# An antibody Fv at the strands and loops of an LGI4-like protein

The starting design was an antibody Fv set against leucine-rich repeat LGI family member 4-like, from Passeriformes; the target sequence may represent just one domain. All structures and binding effects described here are model predictions, not experimental findings.

Target sequence: MAPLLLFWGLLAASGGVPAFGGVPIFGGVPKGGVACPGGCDCDRTNARCRGGAGGVPRGLPPRLATLSLLRWDIEALPQGSFRHLPALTLLLVASGRLGSVGDGAFEGLGALEYLFIEDSQLGSLPPAALRGLRGLQFLSLADNRLESLPRGLFQDLPSLGHLCVTAGT

Starting design: VH: QVQLVESGGGVVQPGRSLRLSCAASGFTLSMFNMHWVRQTPDRGLEWVAIIPFYLIMKFYADSVKGRFTISRDNYKNTLYLQMNSLRAEDTAVYFCARNPKNSLSSLEIKYWGQGTLVTVSS VL: DIQMTQSPSTLSASVGDRVTITCRASQSVYNSLAWYQQKPGKAPKLLIYKASTLQTGVPSRFSGSGSGTEFTLTISGLQPDDFVTYYCLQSDDGLTFGQGTKVEIK

Folding the sequences together gives this model.
């Protein structure tokens, strides 16, 4: 397994400036606008879920573009964990106890441009963890327990222009 | 060597406009969440606006929504605050500010400029 | 909106004293709380983040504690340069500062 590849210089990407999406991490999602699972605040395209449990929330708006899971009790993301949300462009999973991500965990997220798995307990990623994310432009794995990334993890990510990984902190 | 230098403050009449600039050096501005924060002796520190690094979407305090616009020029590595329809309560020192890293899970502010004074008075 | 109530507004103390400043949030902000020091005419300086983590380069006489809705900044052994203003910041839902605490020499 190759050692962790860390660029402290940020990758400059010609198409790296995001064009759209919500801001699920900042707040400002109106409460009570649409049907929304407990622990989440939703509008038709954005959901911000904090401090809940029960795995990836069900009952979210079907055309959800942004999802933020903050301090959400998820230990693992098996294959296809987000198939019920095919329109997602931004996914944030942070500040919880996520320890593993399976091969194909994000299958069905062909529109995903931004993936943040931050401040969590990931120790490794399998080689096909990011399978199907052809449109992915930004990946953050900051503040995890990663010591290395598998060979070929980025093999089929033609749009990836930015990578953030924190080593050893 | 992160540096943030604000300019463009001054005295203006109510209802007028003013544009603040923040020249950034030591980092690529488009790669970080950038904020404007203002301060008065009476009300202390008040967050004003954010432009997240991954989005062109912008968010504002309710007190300035519809009147202020945060923006950036990646070529000049400069952040802007366009302030329209200024009111007396907008009188403050305005700081440009940056988070410690390009992360979405931690939004505390670490880097600040020296501030620029805006005075709105008749 | 999360409101932050900081107390006291003003605190009188002597060099060498141990002082505490508190912030109370209107709802849980978990550990998303930072403490700032501000000298007159200067920008705020980050002291503590995530409630209790000391920022690199900040003297160990500063410490933070608390979680949820109640947080404390403690300064053990006040130095002459510490007689300035302190602010808390929550960043769990939007950003909200406390109104500040001015530490004055007795």

Numbering is sequential along each chain, rather than following an antibody scheme. Binder residues are labelled heavy-chain or light-chain; all others belong to the target.

The Fv lay across the target's strands and a neighbouring loop, gathering several hydrophobic side chains around Phe26. In CDR-H2, heavy-chain Phe53 and Tyr54 covered the target's Leu90, Tyr114, Phe116 and Phe138. CDR-H3 hydrogen-bonded to Glu118 and formed a salt bridge with Asp143. Light-chain Asp92 and Asp93 faced the target's Arg48, Arg50 and Arg71, while light-chain Lys50 paired with Asp119.

Each round altered the working design, meaning the best so far, which at first was this Fv.

## Around the target's Phe26 and Glu118

For heavy-chain P52L/N102S/S105G with light-chain L95A, the first round, predicted binding was lower. Heavy-chain Ser105 had held Glu118 through both backbone and side chain, whereas glycine only brushed it, and heavy-chain Ser103 lost its bond there too. Light-chain Ala95 scarcely reached Phe26. These losses probably outweighed the new contact between heavy-chain Leu52 and Ile25.

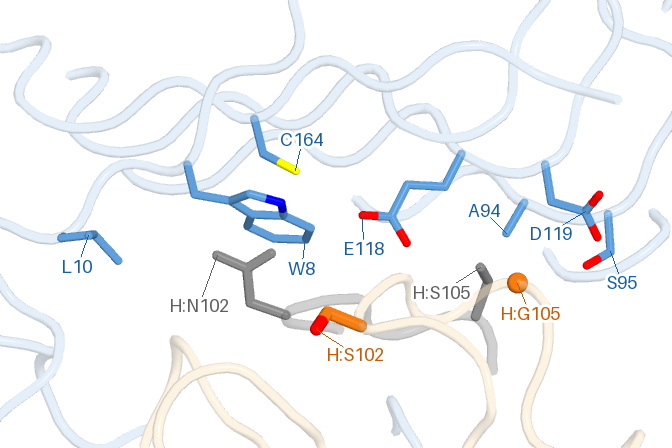
Heavy-chain S105G and N102S near the target's Glu118, Asp119 and Cys164, with old side chains gray, new ones orange and target residues blue. Only one of the repeated predictions is pictured each time, with dashes for its possible hydrogen bonds; the discussion ignores those that don't recur across predictions.

The round 2 variant, heavy-chain F32Y/Y54G/L55I with light-chain G94L, was predicted to bind about as tightly as the working design. Removing the heavy-chain Tyr54 ring gave up Leu90 and Tyr114, but heavy-chain Ile55 took over the Tyr114 contact. Light-chain Leu94 kept the backbone hydrogen bond to Phe26 and packed against it, while light-chain Leu95 let go. The exchanges appeared to balance, and none was kept.

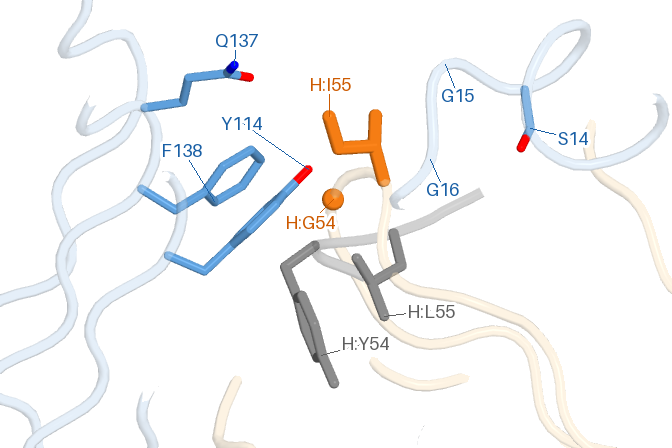
Heavy-chain L55I and Y54G near the target's Tyr114 and Phe138, with the old binder laid onto the new pose.

With heavy-chain I50T and light-chain Y30R/S32Y/L95V in round 3, modelled binding deteriorated sharply. Light-chain Arg30 bonded to Ser95 but put a positive charge beside Arg71, a likely source of repulsion. Light-chain Tyr32 gained a hydrogen bond to Asp119 as light-chain Lys50 lost its salt bridge there. Heavy-chain Thr50 still touched Phe26, but the shorter light-chain Val95 did not.

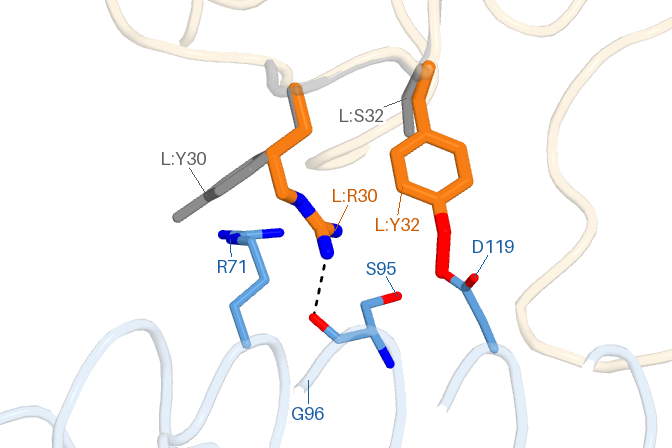
Light-chain Y30R and S32Y near the target's Arg71, Ser95 and Asp119, with the old binder overlaid on the new pose.

In round 4, with heavy-chain F32D/I50T/L104T and light-chain S32N, predicted recognition was poorer. Heavy-chain Leu104 had rested on Ile25, Leu92 and Phe116 while its backbone bonded to Glu118. The smaller, polar threonine did neither, and heavy-chain Lys101 lost its salt bridge to Asp143. This suggested a hydrophobic anchoring role for the leucine, although the round did not isolate it.

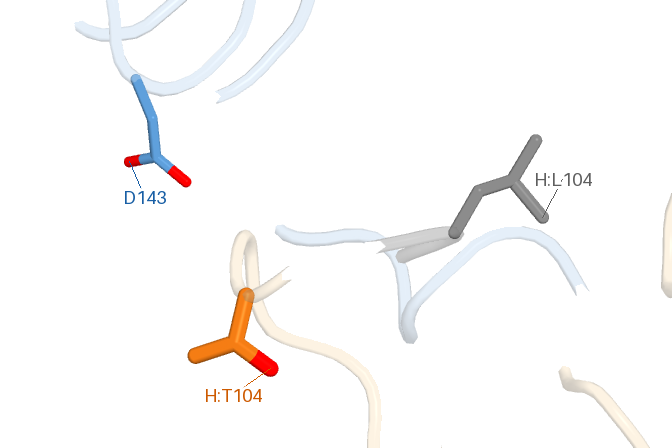
Heavy-chain L104T near the target's Asp143, with the old binder overlaid on the new pose.

## The aromatic strands and the arginine patch

For round 5, heavy-chain F53Y/M57P/F59N with light-chain Y30F, predicted binding was steady. Heavy-chain Tyr53 traded packing on Phe116 and Phe138 for a hydrogen bond to Glu118, and heavy-chain Asn59 gave up Val23 and Phe26. Light-chain Phe30 spread across Arg50, Gly51 and Arg71, where tyrosine had met only Arg71. Aromatic rings suit the flat faces of arginines, which may have offset the losses. The working design stayed unchanged.

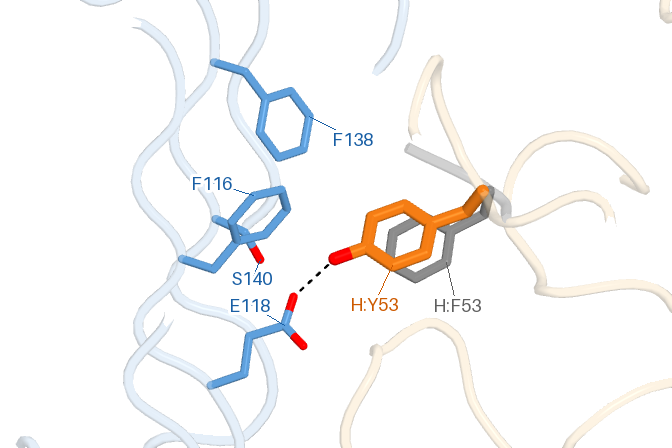
Heavy-chain F53Y among the target's Phe116, Glu118, Phe138 and Ser140, with the old binder overlaid on the new pose.

The round 6 variant, heavy-chain M31Y/L55F/L104I with light-chain D92R, was expected to bind far less tightly. It had no reliable pose, so its contacts could not be read. Light-chain Asp92 had formed salt bridges with Arg50 and Arg71, making charge reversal a plausible culprit, though the altered branching at heavy-chain position 104 could also have mattered.

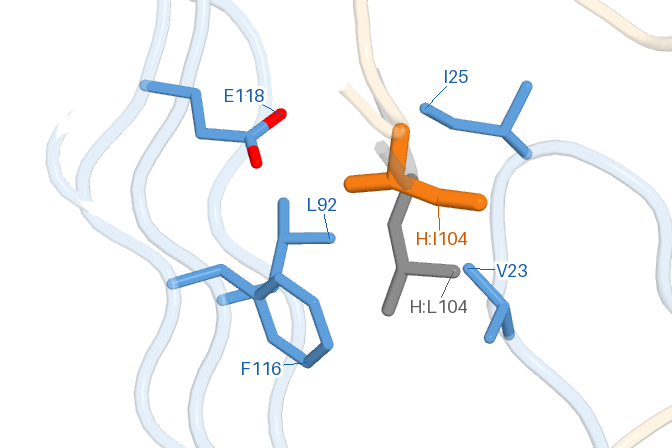
Heavy-chain L104I near the target's Ile25, Leu92, Phe116 and Glu118.

With heavy-chain Y54W/S105N and light-chain Y30R/L95I in round 7, computed binding fell steeply. Again the model could not place the Fv with confidence. All the replaced residues had made contacts, so blame remained uncertain, but light-chain Y30R repeated the positive charge that had sat beside Arg71 in round 3.

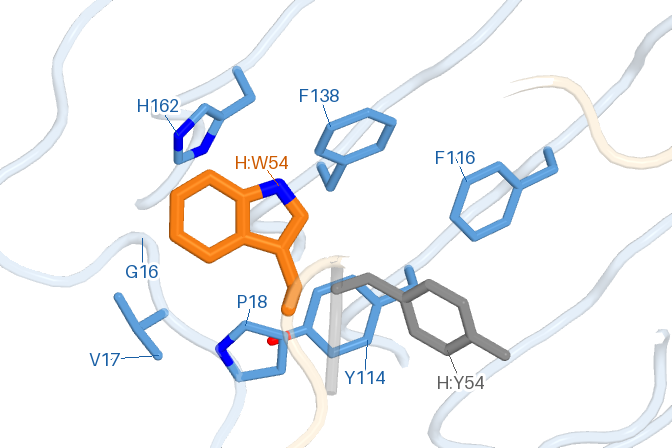
Heavy-chain Y54W near the target's Tyr114, Phe116, Phe138 and His162, with the variant laid onto the earlier pose.

In round 8, with heavy-chain M31F/F32L and light-chain Y30I/G94P, modelled recognition was poorer. Light-chain Ile30 still packed on Arg71, and neither new heavy-chain residue held a contact. Light-chain Pro94 touched Phe26 and Gly27 but lost glycine's backbone hydrogen bond to Phe26. Proline has no amide hydrogen to donate, which offered a likely explanation.

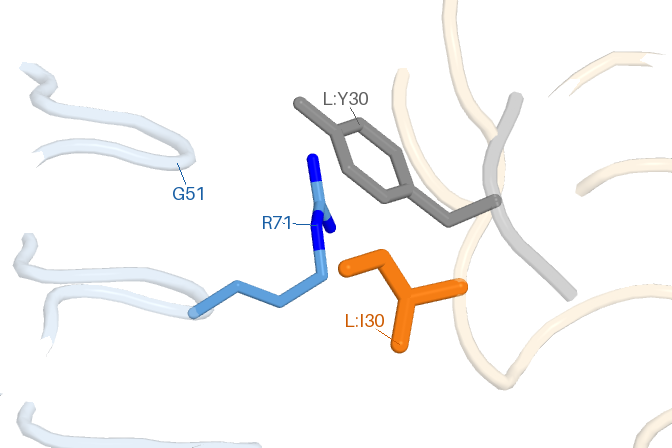
Light-chain Y30I beside the target's Gly51 and Arg71.

## Where CDR-H2 and CDR-H3 meet the strands

For heavy-chain Y54G/S103T/L104F in round 9, predicted binding held level. Heavy-chain Gly54 replaced ring packing with a backbone hydrogen bond to Tyr114, and heavy-chain Thr103 packed on Glu118 instead of bonding to it. Heavy-chain Phe104 retained Ile25, Phe116 and the backbone bond to Glu118, apparently preserving most of leucine's role. The substitutions were set aside.

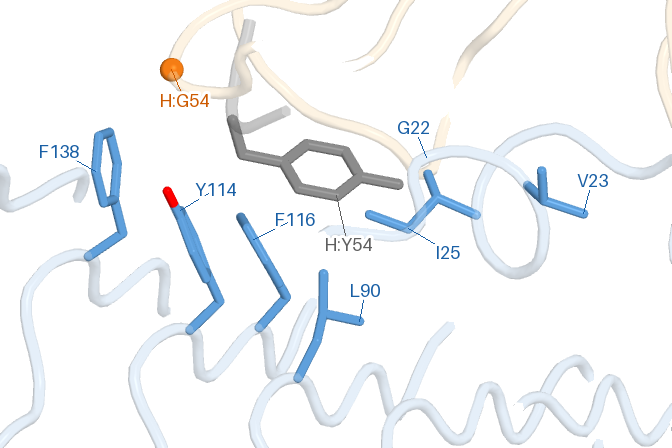
Heavy-chain Y54G near the target's Leu90, Tyr114 and Phe116.

The round 10 variant, heavy-chain I50K/Y54K/L55F with light-chain G94N, was predicted to bind much less tightly. Heavy-chain Lys54 and Phe55 found Phe138 and Leu90, respectively, but the grip on Phe26 came apart. Heavy-chain Lys50 and light-chain Asn94 lacked their predecessors' contacts with it, and heavy-chain Trp47 and Phe59 also withdrew. A charged lysine probably suited this hydrophobic cluster poorly.

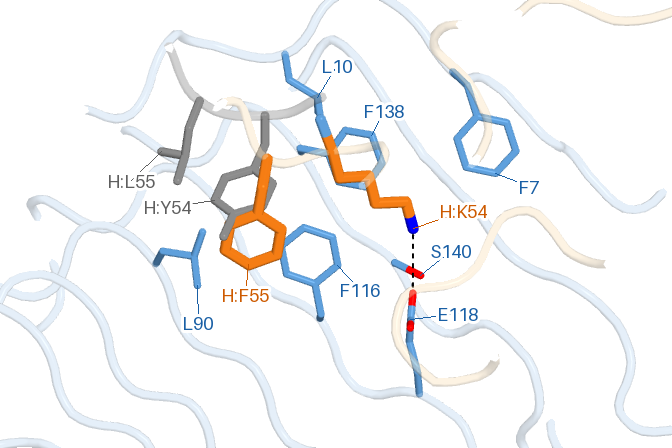
Heavy-chain Y54K and L55F near the target's Leu90, Phe116 and Phe138.

With heavy-chain F53Y/S103Y/S105K in round 11, expected binding persisted essentially unchanged. Heavy-chain Lys105 abandoned Glu118 and packed on Leu70 and Ala94, close to the like charge of Arg71. However, heavy-chain Tyr53 bonded to Glu118 and Ser140, while heavy-chain Tyr103 packed on Glu118 and bonded to Asp143. The glutamate therefore seemed able to accept other partners. Nothing was carried forward.

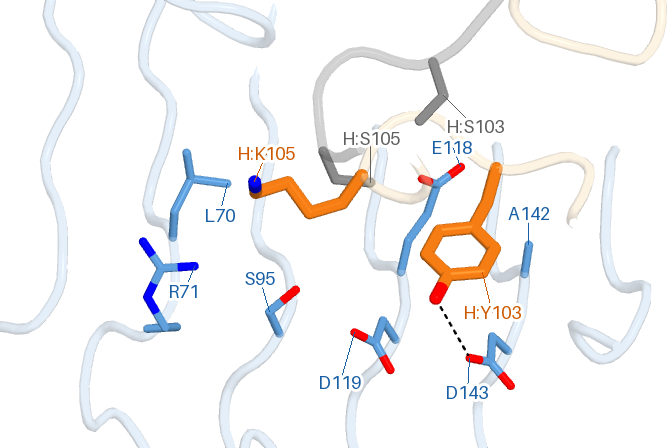
Heavy-chain S105K and S103Y near the target's Arg71, Glu118 and Asp143.

In round 12, with heavy-chain I50Y/I56N/S105G and light-chain D92G, predicted recognition was far poorer. No dependable pose emerged. The substitutions removed side chains that had bonded to Glu118 and the arginine patch, put a bulky ring where isoleucine had met Phe26, and replaced the residue packing on Ala19. Their separate effects could not be resolved.

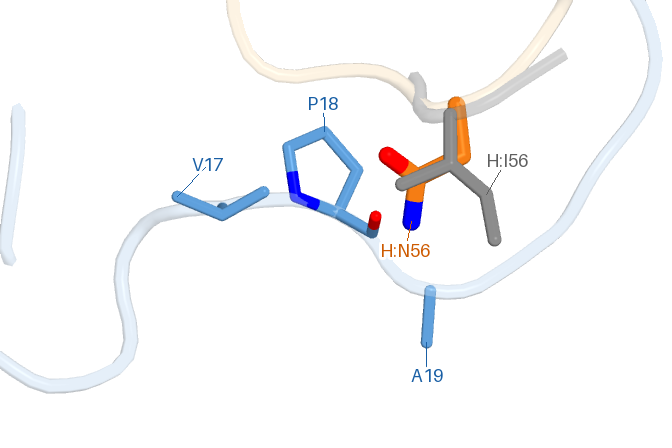
Heavy-chain I56N near the target's Val17, Pro18 and Ala19, with the variant laid onto the earlier pose.

## CDR-H2 and the hydrophobic face

For heavy-chain M31E/P52L/F53L/Y54R in round 13, modelled binding was about the same. Heavy-chain Leu53 and Arg54 lost the packing of both original rings, with the arginine bonding to His162 instead. The other new residues made little or no contact. These contacts did not explain why predicted binding held, but the rings appeared dispensable. The working design was retained.

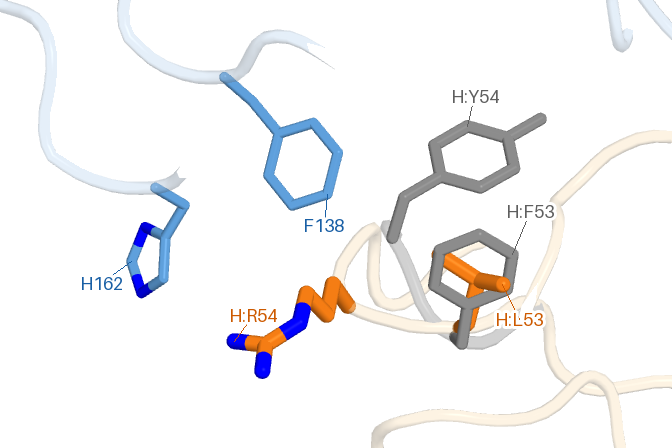
Heavy-chain Y54R and F53L near the target's Phe138 and His162, with the old binder overlaid on the new pose.

The round 14 variant, heavy-chain L55I/I56D with light-chain Y30F, was predicted to bind more tightly and became the working design. Heavy-chain Leu55 had only grazed Phe20, whereas isoleucine packed on Tyr114 and Phe116. Heavy-chain Asp56 gave up Ala19 and found no steady partner, while light-chain Phe30 again covered Arg50, Gly51 and Arg71. As the pose shifted, heavy-chain Pro52 and Leu104 reached Phe26, though heavy-chain Trp47 left it.

Broader hydrophobic packing plausibly helped. Yet heavy-chain L55I and light-chain Y30F had each appeared earlier without a net gain, so the credit belonged to the combination.

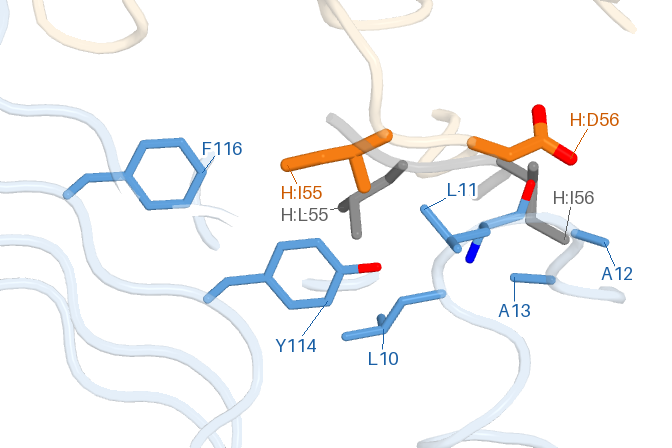
Heavy-chain L55I and I56D near the target's Leu10, Tyr114 and Phe116, with the old binder overlaid on the new pose.

With heavy-chain M57L/L104F and light-chain G94L in round 15, computed binding deteriorated relative to this new working design. Heavy-chain Met57 had been touching Val23, Ile25 and Leu90, and leucine kept only Val23. Heavy-chain Phe104 preserved the existing contacts, and light-chain Leu94 added packing on Phe26 and Gly27. Lost reach or extra bulk around Phe26 might have hurt, but the contacts gave no clear answer.

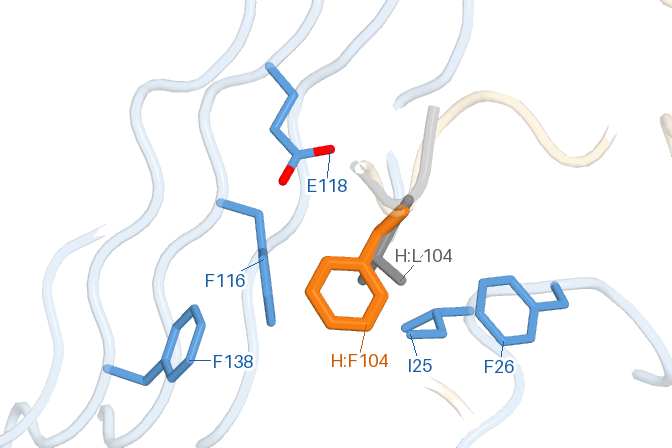
Heavy-chain L104F among the target's Ile25, Phe26, Phe116 and Glu118.

In round 16, with heavy-chain F53L/Y54I/M57L/S103T, predicted recognition was better, and this variant became the working design. Heavy-chain Leu53 kept the contact with Phe138, while heavy-chain Ile54 held Phe138 and exchanged His162 for Leu10. Heavy-chain Leu57 settled on Phe20 and Val23, giving up Ile25 and Leu90. Heavy-chain Thr103 packed on Glu118, which serine had only skimmed, and heavy-chain Ser105 regained the side-chain bond to Glu118 that it had lost in round 14.

Compact aliphatic residues may have let both loops seat better together. Since M57L also featured in round 15, its value could not be judged apart from its neighbours.

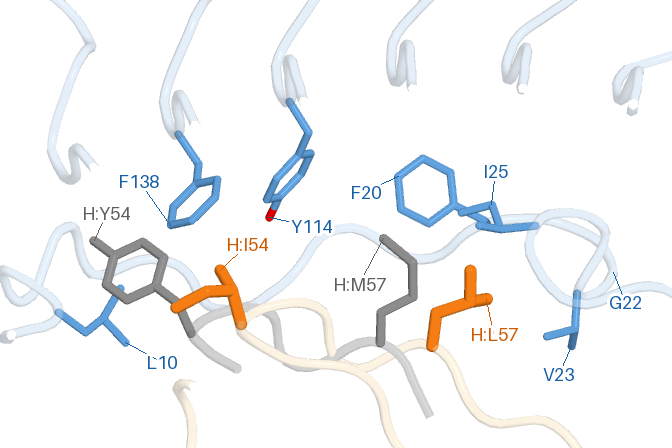
Heavy-chain Y54I and M57L near the target's Leu10, Phe20, Val23 and Phe138.

For heavy-chain I54A/L57I with light-chain F30M in round 17, predicted binding was steady. Heavy-chain Ala54 kept Phe138 but lost Leu10, heavy-chain Ile57 exchanged Val23 for Val17, and light-chain Met30 kept Gly51 and Arg71 without Arg50. These positions seemed tolerant of other nonpolar shapes, and the substitutions were not adopted.

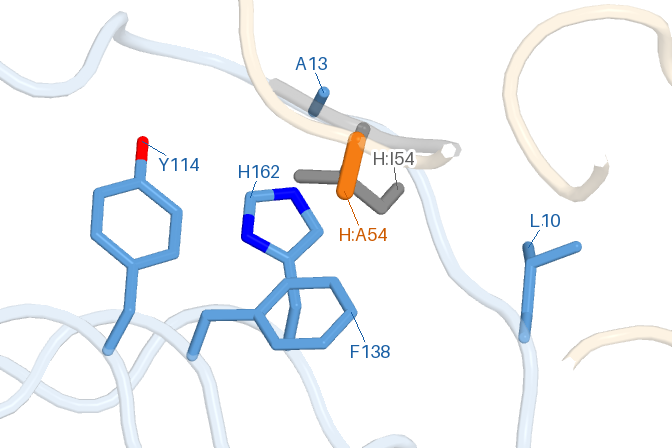
Heavy-chain I54A near the target's Leu10, Phe138 and His162.

## The interface as a whole

The best design overall came from round 16, carrying heavy-chain F53L/Y54I/L55I/I56D/M57L/S103T and light-chain Y30F. It was predicted to bind far better than the start, with a confidently modelled interface.

Final design: VH: QVQLVESGGGVVQPGRSLRLSCAASGFTLSMFNMHWVRQTPDRGLEWVAIIPLIIDLKFYADSVKGRFTISRDNYKNTLYLQMNSLRAEDTAVYFCARNPKNTLSSLEIKYWGQGTLVTVSS VL: DIQMTQSPSTLSASVGDRVTITCRASQSVFNSLAWYQQKPGKAPKLLIYKASTLQTGVPSRFSGSGSGTEFTLTISGLQPDDFVTYYCLQSDDGLTFGQGTKVEIK

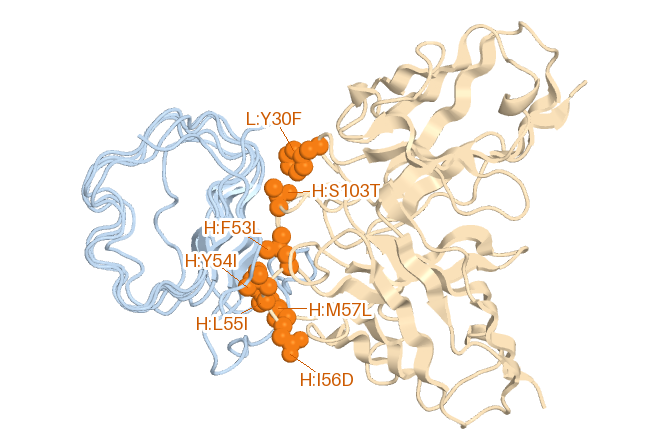
The final complex, with the target pale blue, the binder pale orange and side chains that differ from the start shown as orange spheres.

Because substitutions always came in groups, the preferences at single positions remain inferences. The predictions favored a hydrophobic enclosure for the target's Phe26, built from heavy-chain Ile50, Pro52, Phe59, Leu104 and Leu107, with light-chain Gly94 supplying a backbone hydrogen bond. They also favored aliphatic residues at heavy-chain positions 53, 54, 55 and 57, against the target's Phe138, Leu10, Tyr114, Phe116, Phe20 and Val23.

At the polar sites, they favored hydrogen-bond partners for Glu118, here heavy-chain Ser105 and the backbone of heavy-chain Leu104. Heavy-chain Lys101 and light-chain Lys50 complemented Asp143 and Asp119. The arginine patch was best met by an acid at light-chain position 92 and a nonpolar residue, such as phenylalanine, at light-chain position 30.

The predictions argued against arginine at either of those light-chain positions, proline or asparagine at light-chain position 94, and polar or bulky replacements for heavy-chain Ile50. They likewise disfavored phenylalanine at heavy-chain position 55, threonine or isoleucine at heavy-chain position 104, and removing a partner of Glu118 without supplying another.